The target is the transcriptional regulator MraZ, from the Terrabacteria group.

Target sequence: MAEEDNKVVDLNSAYRHKVDAKGRMSLPATFRKVLSTDLVVTRNPKDECLYVFEPEAFNAWVAGVFEDKFEKFDRTNDLHVRLRRKLKSRAADVSIDAAGRIMISAEQREAVGIDKEVVVVGNTGYFEIWDAKRYDAVDDETDLGLLFD

Starting minibinder: MSESEERIVIEEIRWRGRIFYFEFRERNGRWRVIRVRSNRSKGRYERIKAYRIYQIFRWWRWLFRYRHGRMPTQEEKRRAMRESIEQVYAGE

The predicted pose of the binder on its target:
């Protein structure tokens, strides 16, 4: 039997949720069934949305992007050190509370333009949180047909 | 600044009457998956499933190396290739 700790989170669908004045928002029940309670929230590289990872996945993602781009992280390379610092420093630890909610800091909400409503979007290895108006605009512009021809 | 020679390697997994082709880029004893295809990829849903297999396996390799501090063995790699397929086709 394969070890469960090697399983990759693979989430589908998009869900609309409200964000309260403190920045709390519910997570979809289907996501909560497979996610750890502790999560890491960060801005995506383009500041369009938030990425949310389980902690181990976040660290693997950081190492993986260096591996893919540069073969490996080189602690003696000043550029690598600065890039890793930026990735780590913009990330925030959050926990899913007993009501199934997480709190998104005002700083992160402002950085990606989240107001009162978000779209929570499934992905492999992580999921995304978008301001609902921005998501709709981006989704309307995206032609799925490009994948197939 | 100079890079070792890279090569592209294709490995097959036969699973429930299907053949899945995993493409790898190999360099200096390391490898990463760059694409997954199948012999049944004529339909859009089958291509989407192949892409999901690719993403799951790619994430598995990142997590494996982070957790263990080494590359997977060939046996571990082939087992994960099959398990990634099984995860996508669960319930079929």
């Amino acid at each position: 039997m394969a070890e469960e700790d090697n399983k990759v989170v693979d989430l589908n669908s998009a869900y609309r949720h409200k964000v309260d004045a403190k920045g709390r928002m519910s997570l979809p029940a289907t996501f909560r069934k497979v996610l750890s309670t502790d999560l890491v929230v960060t801005r995506n590289p383009k500041d369009e949305c938030l990425y949310v990872f389980e902690p181990e996945a976040f660290n693997a993602w950081v190492a993986g992007v260096f591996e893919d781009k540069f073969e490996k992280f080189d602690r003696t390379n000043d550029l690598h050190v600065r890039l890793r610092r930026k990735l780590k420093s913009r990330a925030a630890d959050v926990s899913i509370d007993a009501a199934g909610r997480i709190m998104i800091s005002a700083e992160q909400r402002e950085a990606v333009g989240i107001d009162k409503e978000v779209v929570v979007v499934g992905n492999t290895g992580y999921f995304e949180i978008w301001d609902a108006k921005r998501y709709d605009a981006v989704d309307d512009e995206t032609d799925l047909g490009l994948l197939f021809d | 600044m100079s890079e070792s020679e890279e090569r592209i390697v294709i490995e097959e997994i036969r699973w429930r009457g299907r053949i899945f082709y995993f493409e790898f880029r190999e360099r200096n004893g390391r490898w990463r998956v760059i694409r997954v295809r199948s012999n049944r990829s004529k339909g859009r849903y089958e291509r989407i499933k192949a892409y999901r297999i690719y993403q799951i396996f790619r994430w598995w390799r990142w997590l494996f190396r982070y957790r263990h501090g080494r590359m997977p063995t060939q046996e571990e790699k082939r087992r994960a290739m099959r398990e990634s397929i099984e995860q996508v086709y669960a319930g079929e």

Every structure and every change in binding described here is a computed prediction, not a measurement.

In the binder's first helix, R44 rests on target F148, I56 on target V8 and D10, and L63 on target E56 and A60. Binder R67 hydrogen-bonds to target D5 and N6 and forms a salt bridge with E56. Can you tell whether R44H/I56V/L63G/R67Y compromises binding? Yes, severely, by the prediction, which finds no reliable bound arrangement. Glycine probably loosens the helix and tyrosine cannot keep the salt bridge, though no swap is tested alone. The starting design remains the reference.

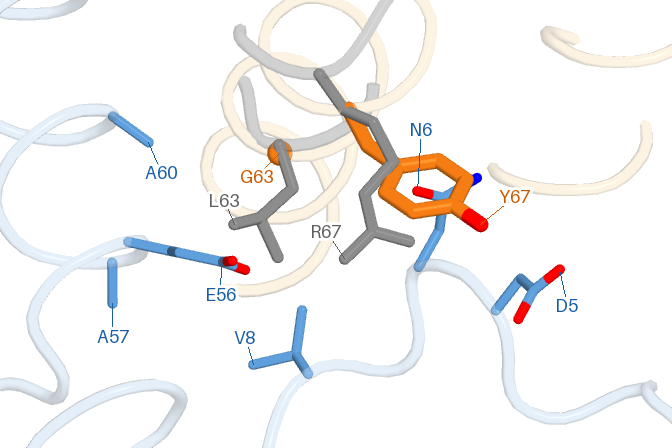
Binder swaps R67Y and L63G near target D5, N6, E56 and A60, with old side chains gray, new ones orange and target residues blue. Only one of the repeated predictions is pictured each time, with dashes for its possible hydrogen bonds; the description keeps to bonds found in a majority of the models.

On the same helix, R47 grazes target F148, I48 lies against it, and R58 pairs with target D68. Is R47K/I48L/R58K good or bad for binding? Good, the model predicts. Binder K47 and L48 both settle against F148, while K58 keeps the salt bridge. A snugger fit around the phenyl ring may explain the gain. All three swaps enter the reference.

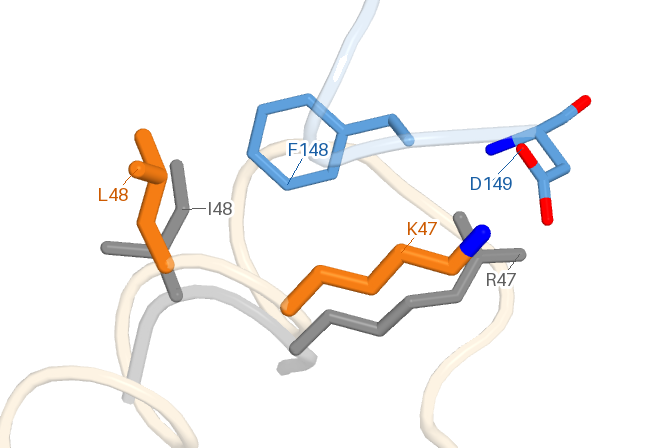
R47K and I48L beside target F148 and D149.

Binder R52 and R61 form salt bridges with target D10 and E67, respectively, and binder I56 covers target V8 and D10. Which binds more tightly, R52M/I56V/R61E or the reference? The reference is predicted to. The mutant's M52 and V56 only skim the target, and its E61 sits near target D68, a like charge. Lost salt bridges and added repulsion are plausible causes.

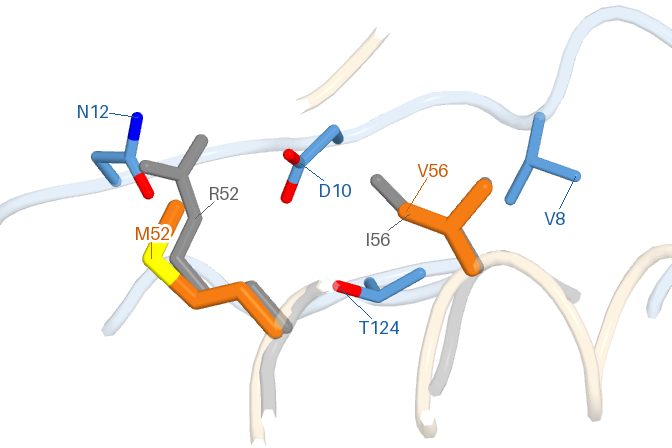
I56V and R52M near target V8, D10 and T124.

Binder R32, on the third strand, brushes target D68, and K47 leans on target F148. Binder Y66 lies over target E56, N59 and A60, hydrogen-bonding to N59. Does R32E/K47D/Y66R impair binding? Yes, predicted binding falls sharply, with no convincing pose. Adding carboxylates opposite an acidic surface, while removing a well-seated ring, probably costs too much.

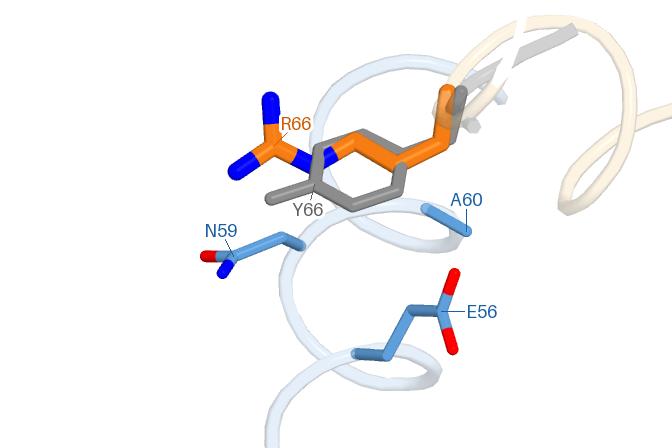
Y66R near target E56, N59 and A60.

Binder V9 and Y21, on the first two strands, have no lasting contact with the target, while helical W62 sits on target W61 and G64. Is V9S/Y21Q/W62R a poorer binder than the reference? No, it is predicted to be about equivalent. The new R62 touches target A60 and W61 and pairs with D68, perhaps offsetting contacts lost by binder L63 and Y66. The swaps are not kept.

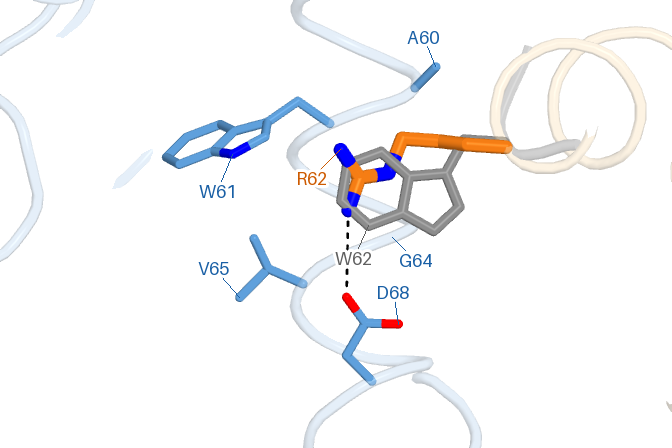
W62R among target A60, W61, G64 and D68.

Binder loop residue N28 makes no steady contact in the reference, and K47 meets target F148. Binder W59 nestles among target V8, F53, A57, W61 and T124 to Y126, hydrogen-bonding to the T124 backbone. Would you say N28Y/K47L/W59H compromises binding? It does, heavily, in the prediction, and the mutant cannot be placed with confidence. Histidine may be too small and polar for this largely hydrophobic pocket.

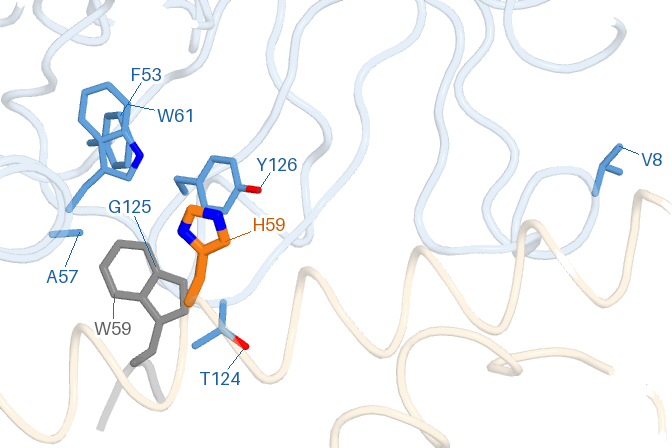
W59H near target V8, F53, A57, W61 and T124.

Binder R44 and K47 both touch target F148, K58 pairs with target D68, and W59 fills the pocket. Good or bad for binding: R44V/K47L/K58Y/W59V? Very bad, as modelled, with no dependable pose. Valine would leave much of the pocket empty, and the swaps also remove positive charge facing an acidic target.

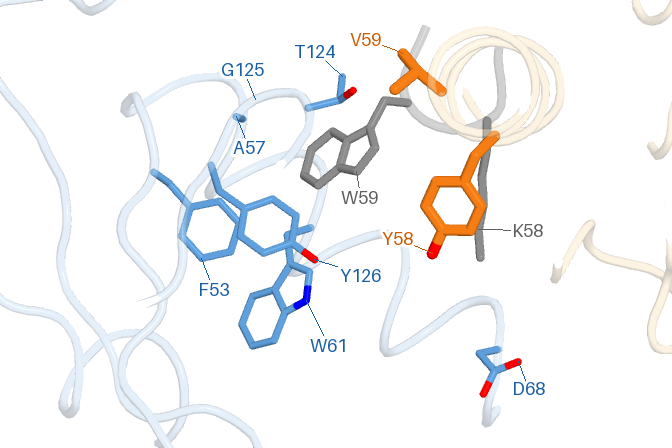
W59V and K58Y near target F53, W61, D68 and Y126.

Alongside the pocket-filling W59, binder R61 pairs with target E67, W62 covers target W61 and G64, and R67 holds target D5, N6 and E56. Does W59L/R61V/W62Y/R67F or the reference bind more tightly? The reference, by a wide predicted margin. No trustworthy complex emerges. Leucine may fill the pocket less well than a broad ring, but the loss of the arginines could matter as much.

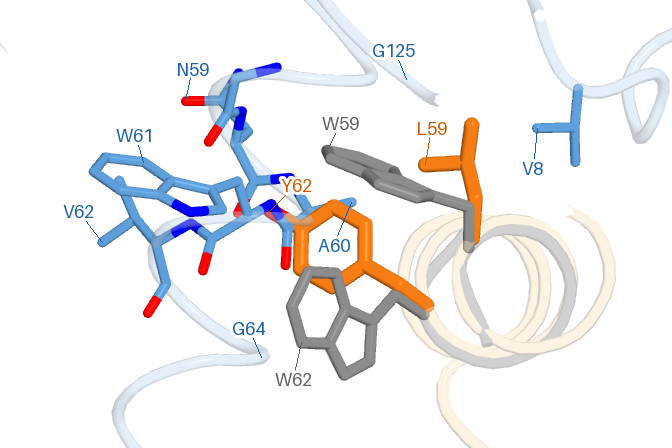
W59L and W62Y near target V8, A60, W61 and G64, with the mutant laid onto the reference pose.

Binder L48 contacts target F148, while R61 and R67 form salt bridges with target E67 and E56. Does L48H/R61M/R67H impair binding? Yes, the computed binding is weaker. Binder H48 and M61 lose steady contact. H67 still reaches the target's D5 backbone, but offers E56 only a hydrogen bond and lets go of N6. Reduced packing and charge pairing probably both contribute.

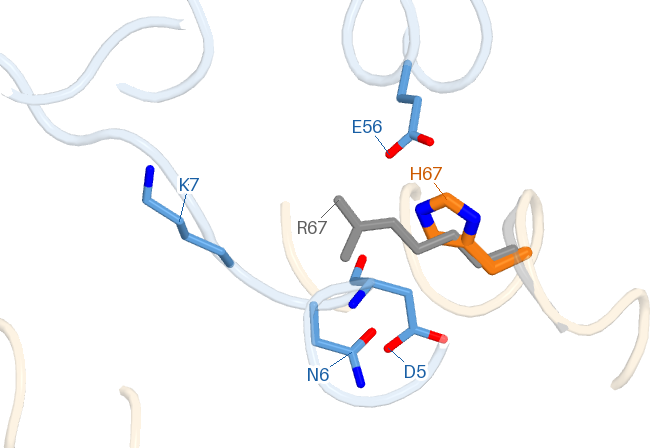
R67H near target D5, N6 and E56.

Binder R52 and R65 pair with target D10 and E67, I56 rests on target V8 and D10, and W59 occupies the pocket. Is R52H/I56Y/W59F/R65V a poorer binder than the reference? No, it is predicted to be a better one. Binder H52 hydrogen-bonds to target D10, and Y56 spreads over V8, D10 and T124 while hydrogen-bonding to the V8 backbone. Binder F59 keeps the pocket's hydrophobic core but gives up the T124 hydrogen bond, and V65 makes no steady contact. The tyrosine's extra reach may outweigh those losses, though credit belongs to the set. This mutant becomes the reference.

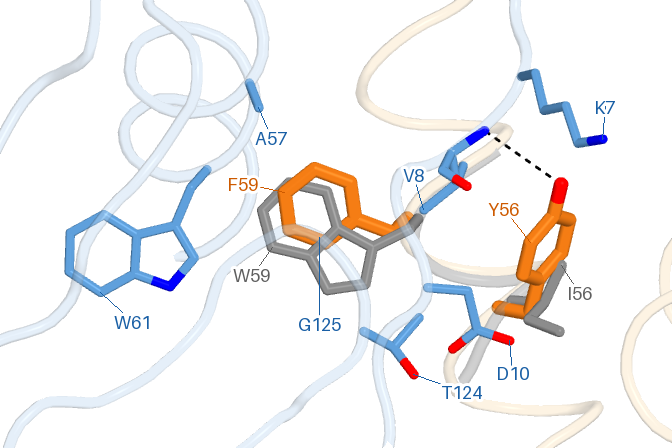
W59F and I56Y near target V8, D10, W61 and T124.

Binder K47 lies on target F148. On the binder's second helix, R79 pairs with target E3, and Q87 just reaches target K7 and D10. Can you tell whether K47Y/R79H/Q87D compromises binding? Yes, the predicted loss is large, and no pose is credible. Histidine would likely weaken the E3 pairing, and aspartate could repel D10.

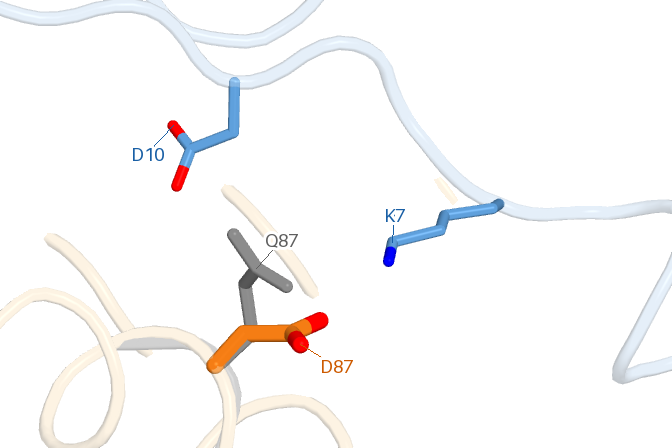
Q87D near target K7 and D10, with the mutant laid onto the reference pose.

Binder Y56 holds the target's V8 backbone, F59 sits in the pocket, and F64 touches target N6. Is Y56T/F59A/F64Y good or bad for binding? Very bad, the model says. The binder shifts: T56 hydrogen-bonds to target N123, A59 touches only target Y126, Y64 loses steady contact, and H52 leaves target D10. Shrinking two central aromatics probably removes what holds the helix in place.

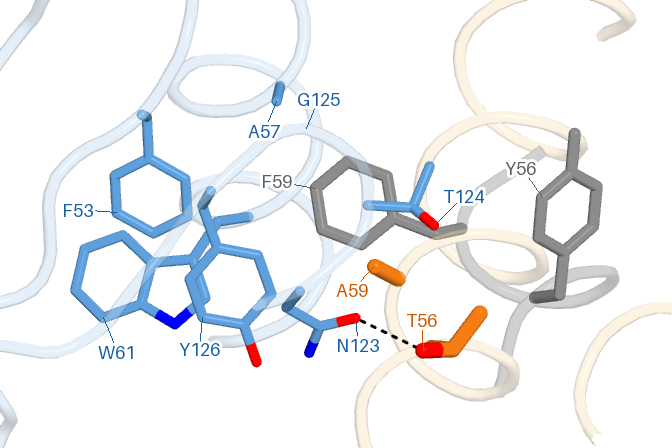
F59A and Y56T near target F53, W61, N123 and Y126.

Along the first helix, Q55 touches target T124, W60 meets target N6 and V8, and W62 and Y66 flank target A60. Which binds more tightly, Q55I/W60R/W62R/Y66R or the reference? The reference is expected to, by far, and the mutant's placement is uncertain. W62R was tolerated in an earlier mutant, but replacing three aromatics together may strip away more packing than positive charge can repay.

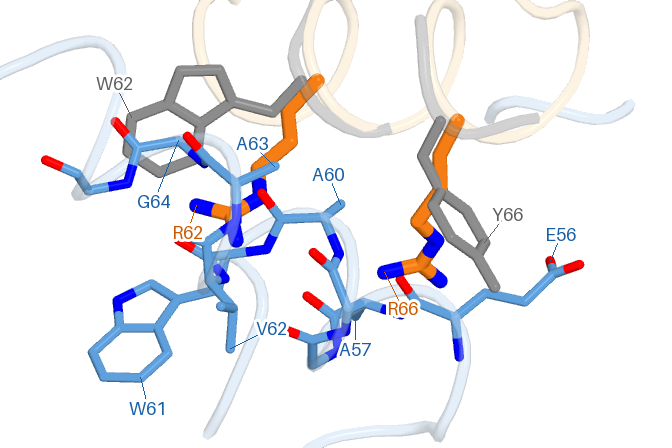
W62R and Y66R near target N59, A60, W61 and G64, with the mutant laid onto the reference pose.

Binder R32 and R61 pair with target D68 and E67, Y56 bonds to the target's V8 backbone, and L63 covers target N6, E56 and A60. Does R32N/Y56M/R61H/L63N impair binding? Yes, greatly, according to the prediction. Those salt bridges vanish, and binder M56 keeps the packing without the hydrogen bond. Binder N63 makes only glancing contact, and F59 slips off target A57 and W61. The centre of the interface seems to loosen.

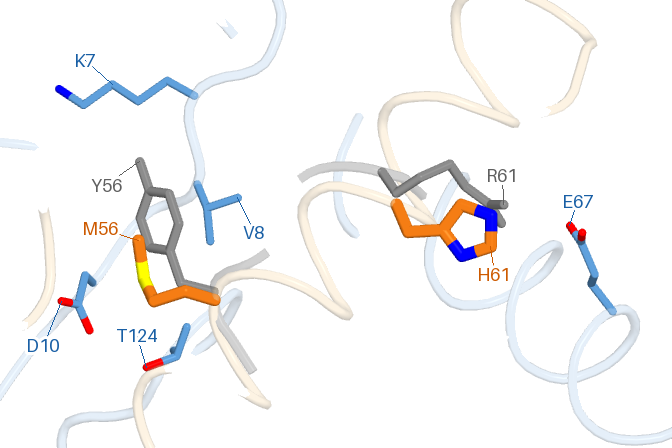
Y56M and R61H near target V8, D10, E67 and T124.

Binder loop residue S4 has no steady partner, while K47 touches target F148, Y56 target V8, D10 and T124, and W62 target A60, W61 and G64. Is S4G/K47R/Y56I/W62R a poorer binder than the reference? Yes, it is predicted to be poorer. Binder R47 adds a hydrogen bond to the target's F148 backbone and R62 pairs with D68, but I56 loses V8 and F59 loses F53. The new polar contacts apparently do not make up for these losses.

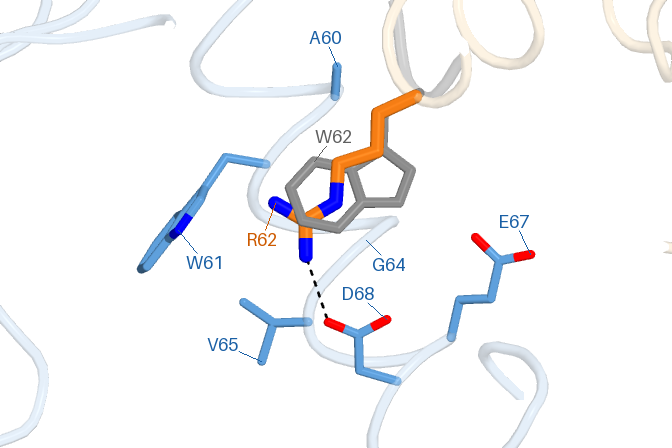
W62R among target A60, W61, G64 and D68.

Binder R32 lies along target E67 and pairs with D68, Y56 grips the target's V8 backbone, and W62 spans target A60, W61 and G64. Would you say R32H/Y56W/W62T compromises binding? Yes, the modelled drop is steep. Binder H32 loses the salt bridge, W56 loses the hydrogen bond, and T62 retains only target A60. Binder F59 also parts from target F53 and W61. A bigger ring at 56 seems no substitute for tyrosine's hydroxyl, although the other swaps may share the blame.

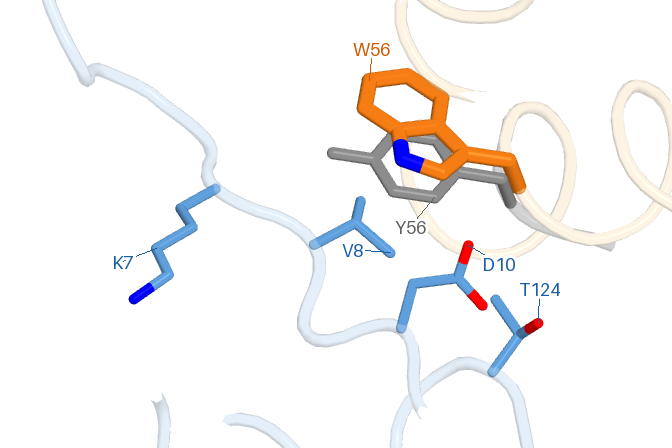
Y56W near target V8, D10 and T124.

Binder L48 meets target F148, R61 pairs with target E67, F64 touches target N6, and E83, on the second helix, grazes target E3. Good or bad for binding: L48F/R61W/F64M/E83D? Very bad, as computed. No reliable pose is available to explain why, though a lost salt bridge and crowding by larger rings are candidates.

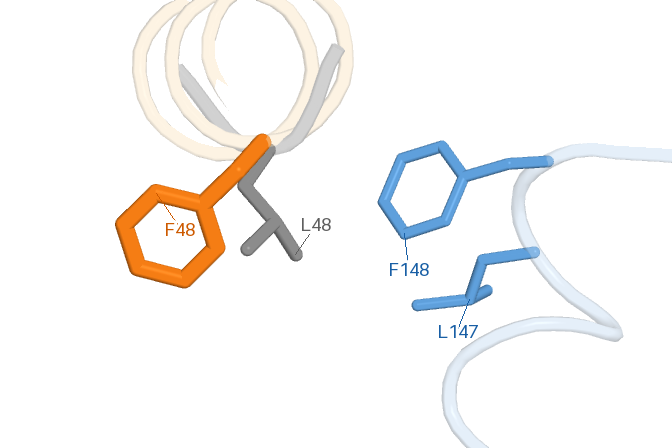
L48F near target L147 and F148, with the mutant laid onto the reference pose.

On the binder's third strand, R30 and R32 pair with target E67 and D68. Binder L48 rests on target F148, and Y56 bonds to the target's V8 backbone. Does R30N/R32F/L48M/Y56I or the reference bind more tightly? The reference, in the prediction. Binder N30 and M48 lose steady contact, F32 touches target E67 without a charge to offer, and I56 loses target V8. Binder Q87 picks up a hydrogen bond to that backbone, apparently too little to compensate.

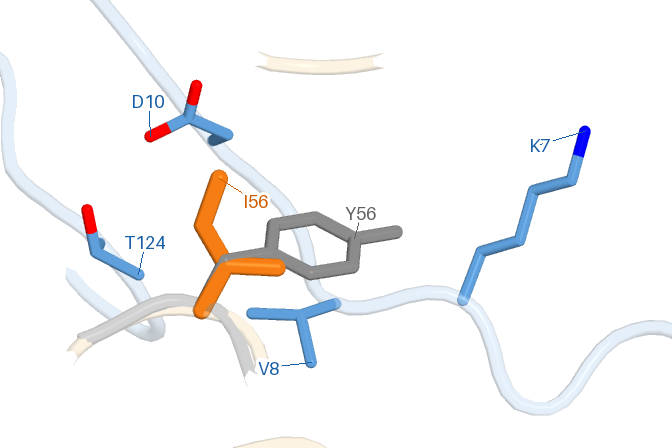
Y56I near target V8, D10 and T124.

The best design overall carries R47K/I48L/R58K together with R52H/I56Y/W59F/R65V. It is predicted to bind far better than the starting design, with a confidently modelled interface.

Final sequence: MSESEERIVIEEIRWRGRIFYFEFRERNGRWRVIRVRSNRSKGRYEKLKAYHIYQYFKFWRWLFVYRHGRMPTQEEKRRAMRESIEQVYAGE

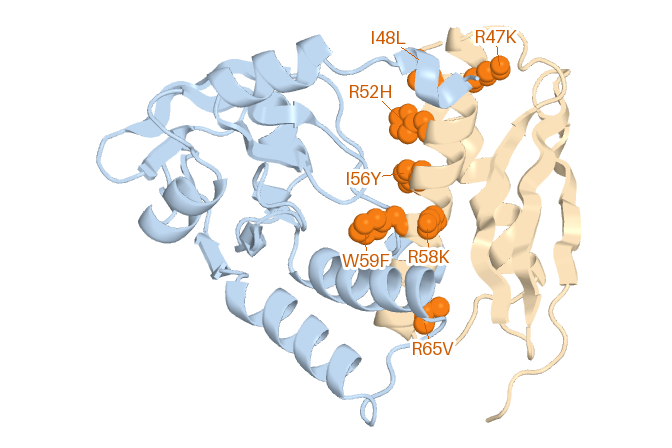
The final complex, with the target pale blue, the binder pale orange and side chains that differ from the start shown as orange spheres.

Because the swaps came in groups, preferences at single positions are inferences. The predictions favor a binder whose first helix carries the interface, with phenylalanine or tryptophan at 59 filling the pocket around target V8, F53, A57 and W61. Beside it, they favor tyrosine at 56 to reach the target's V8 backbone, and histidine at 52 facing target D10. Binder W60, L63, F64 and Y66 extend the packing, as does W62, though arginine there can be tolerated. Binder R44, K47 and L48 gather around target F148.

Around this core, the predictions favor positive side chains: binder R30, R32, K58 and R61 facing target E67 and D68, R67 facing target E56, and R79 facing target E3. The charge at binder position 65 appears dispensable. They disfavor small, polar or non-aromatic residues at 59, glycine or asparagine at 63, new carboxylates opposite the target's acidic patches, and giving up several salt bridges or aromatic contacts at once.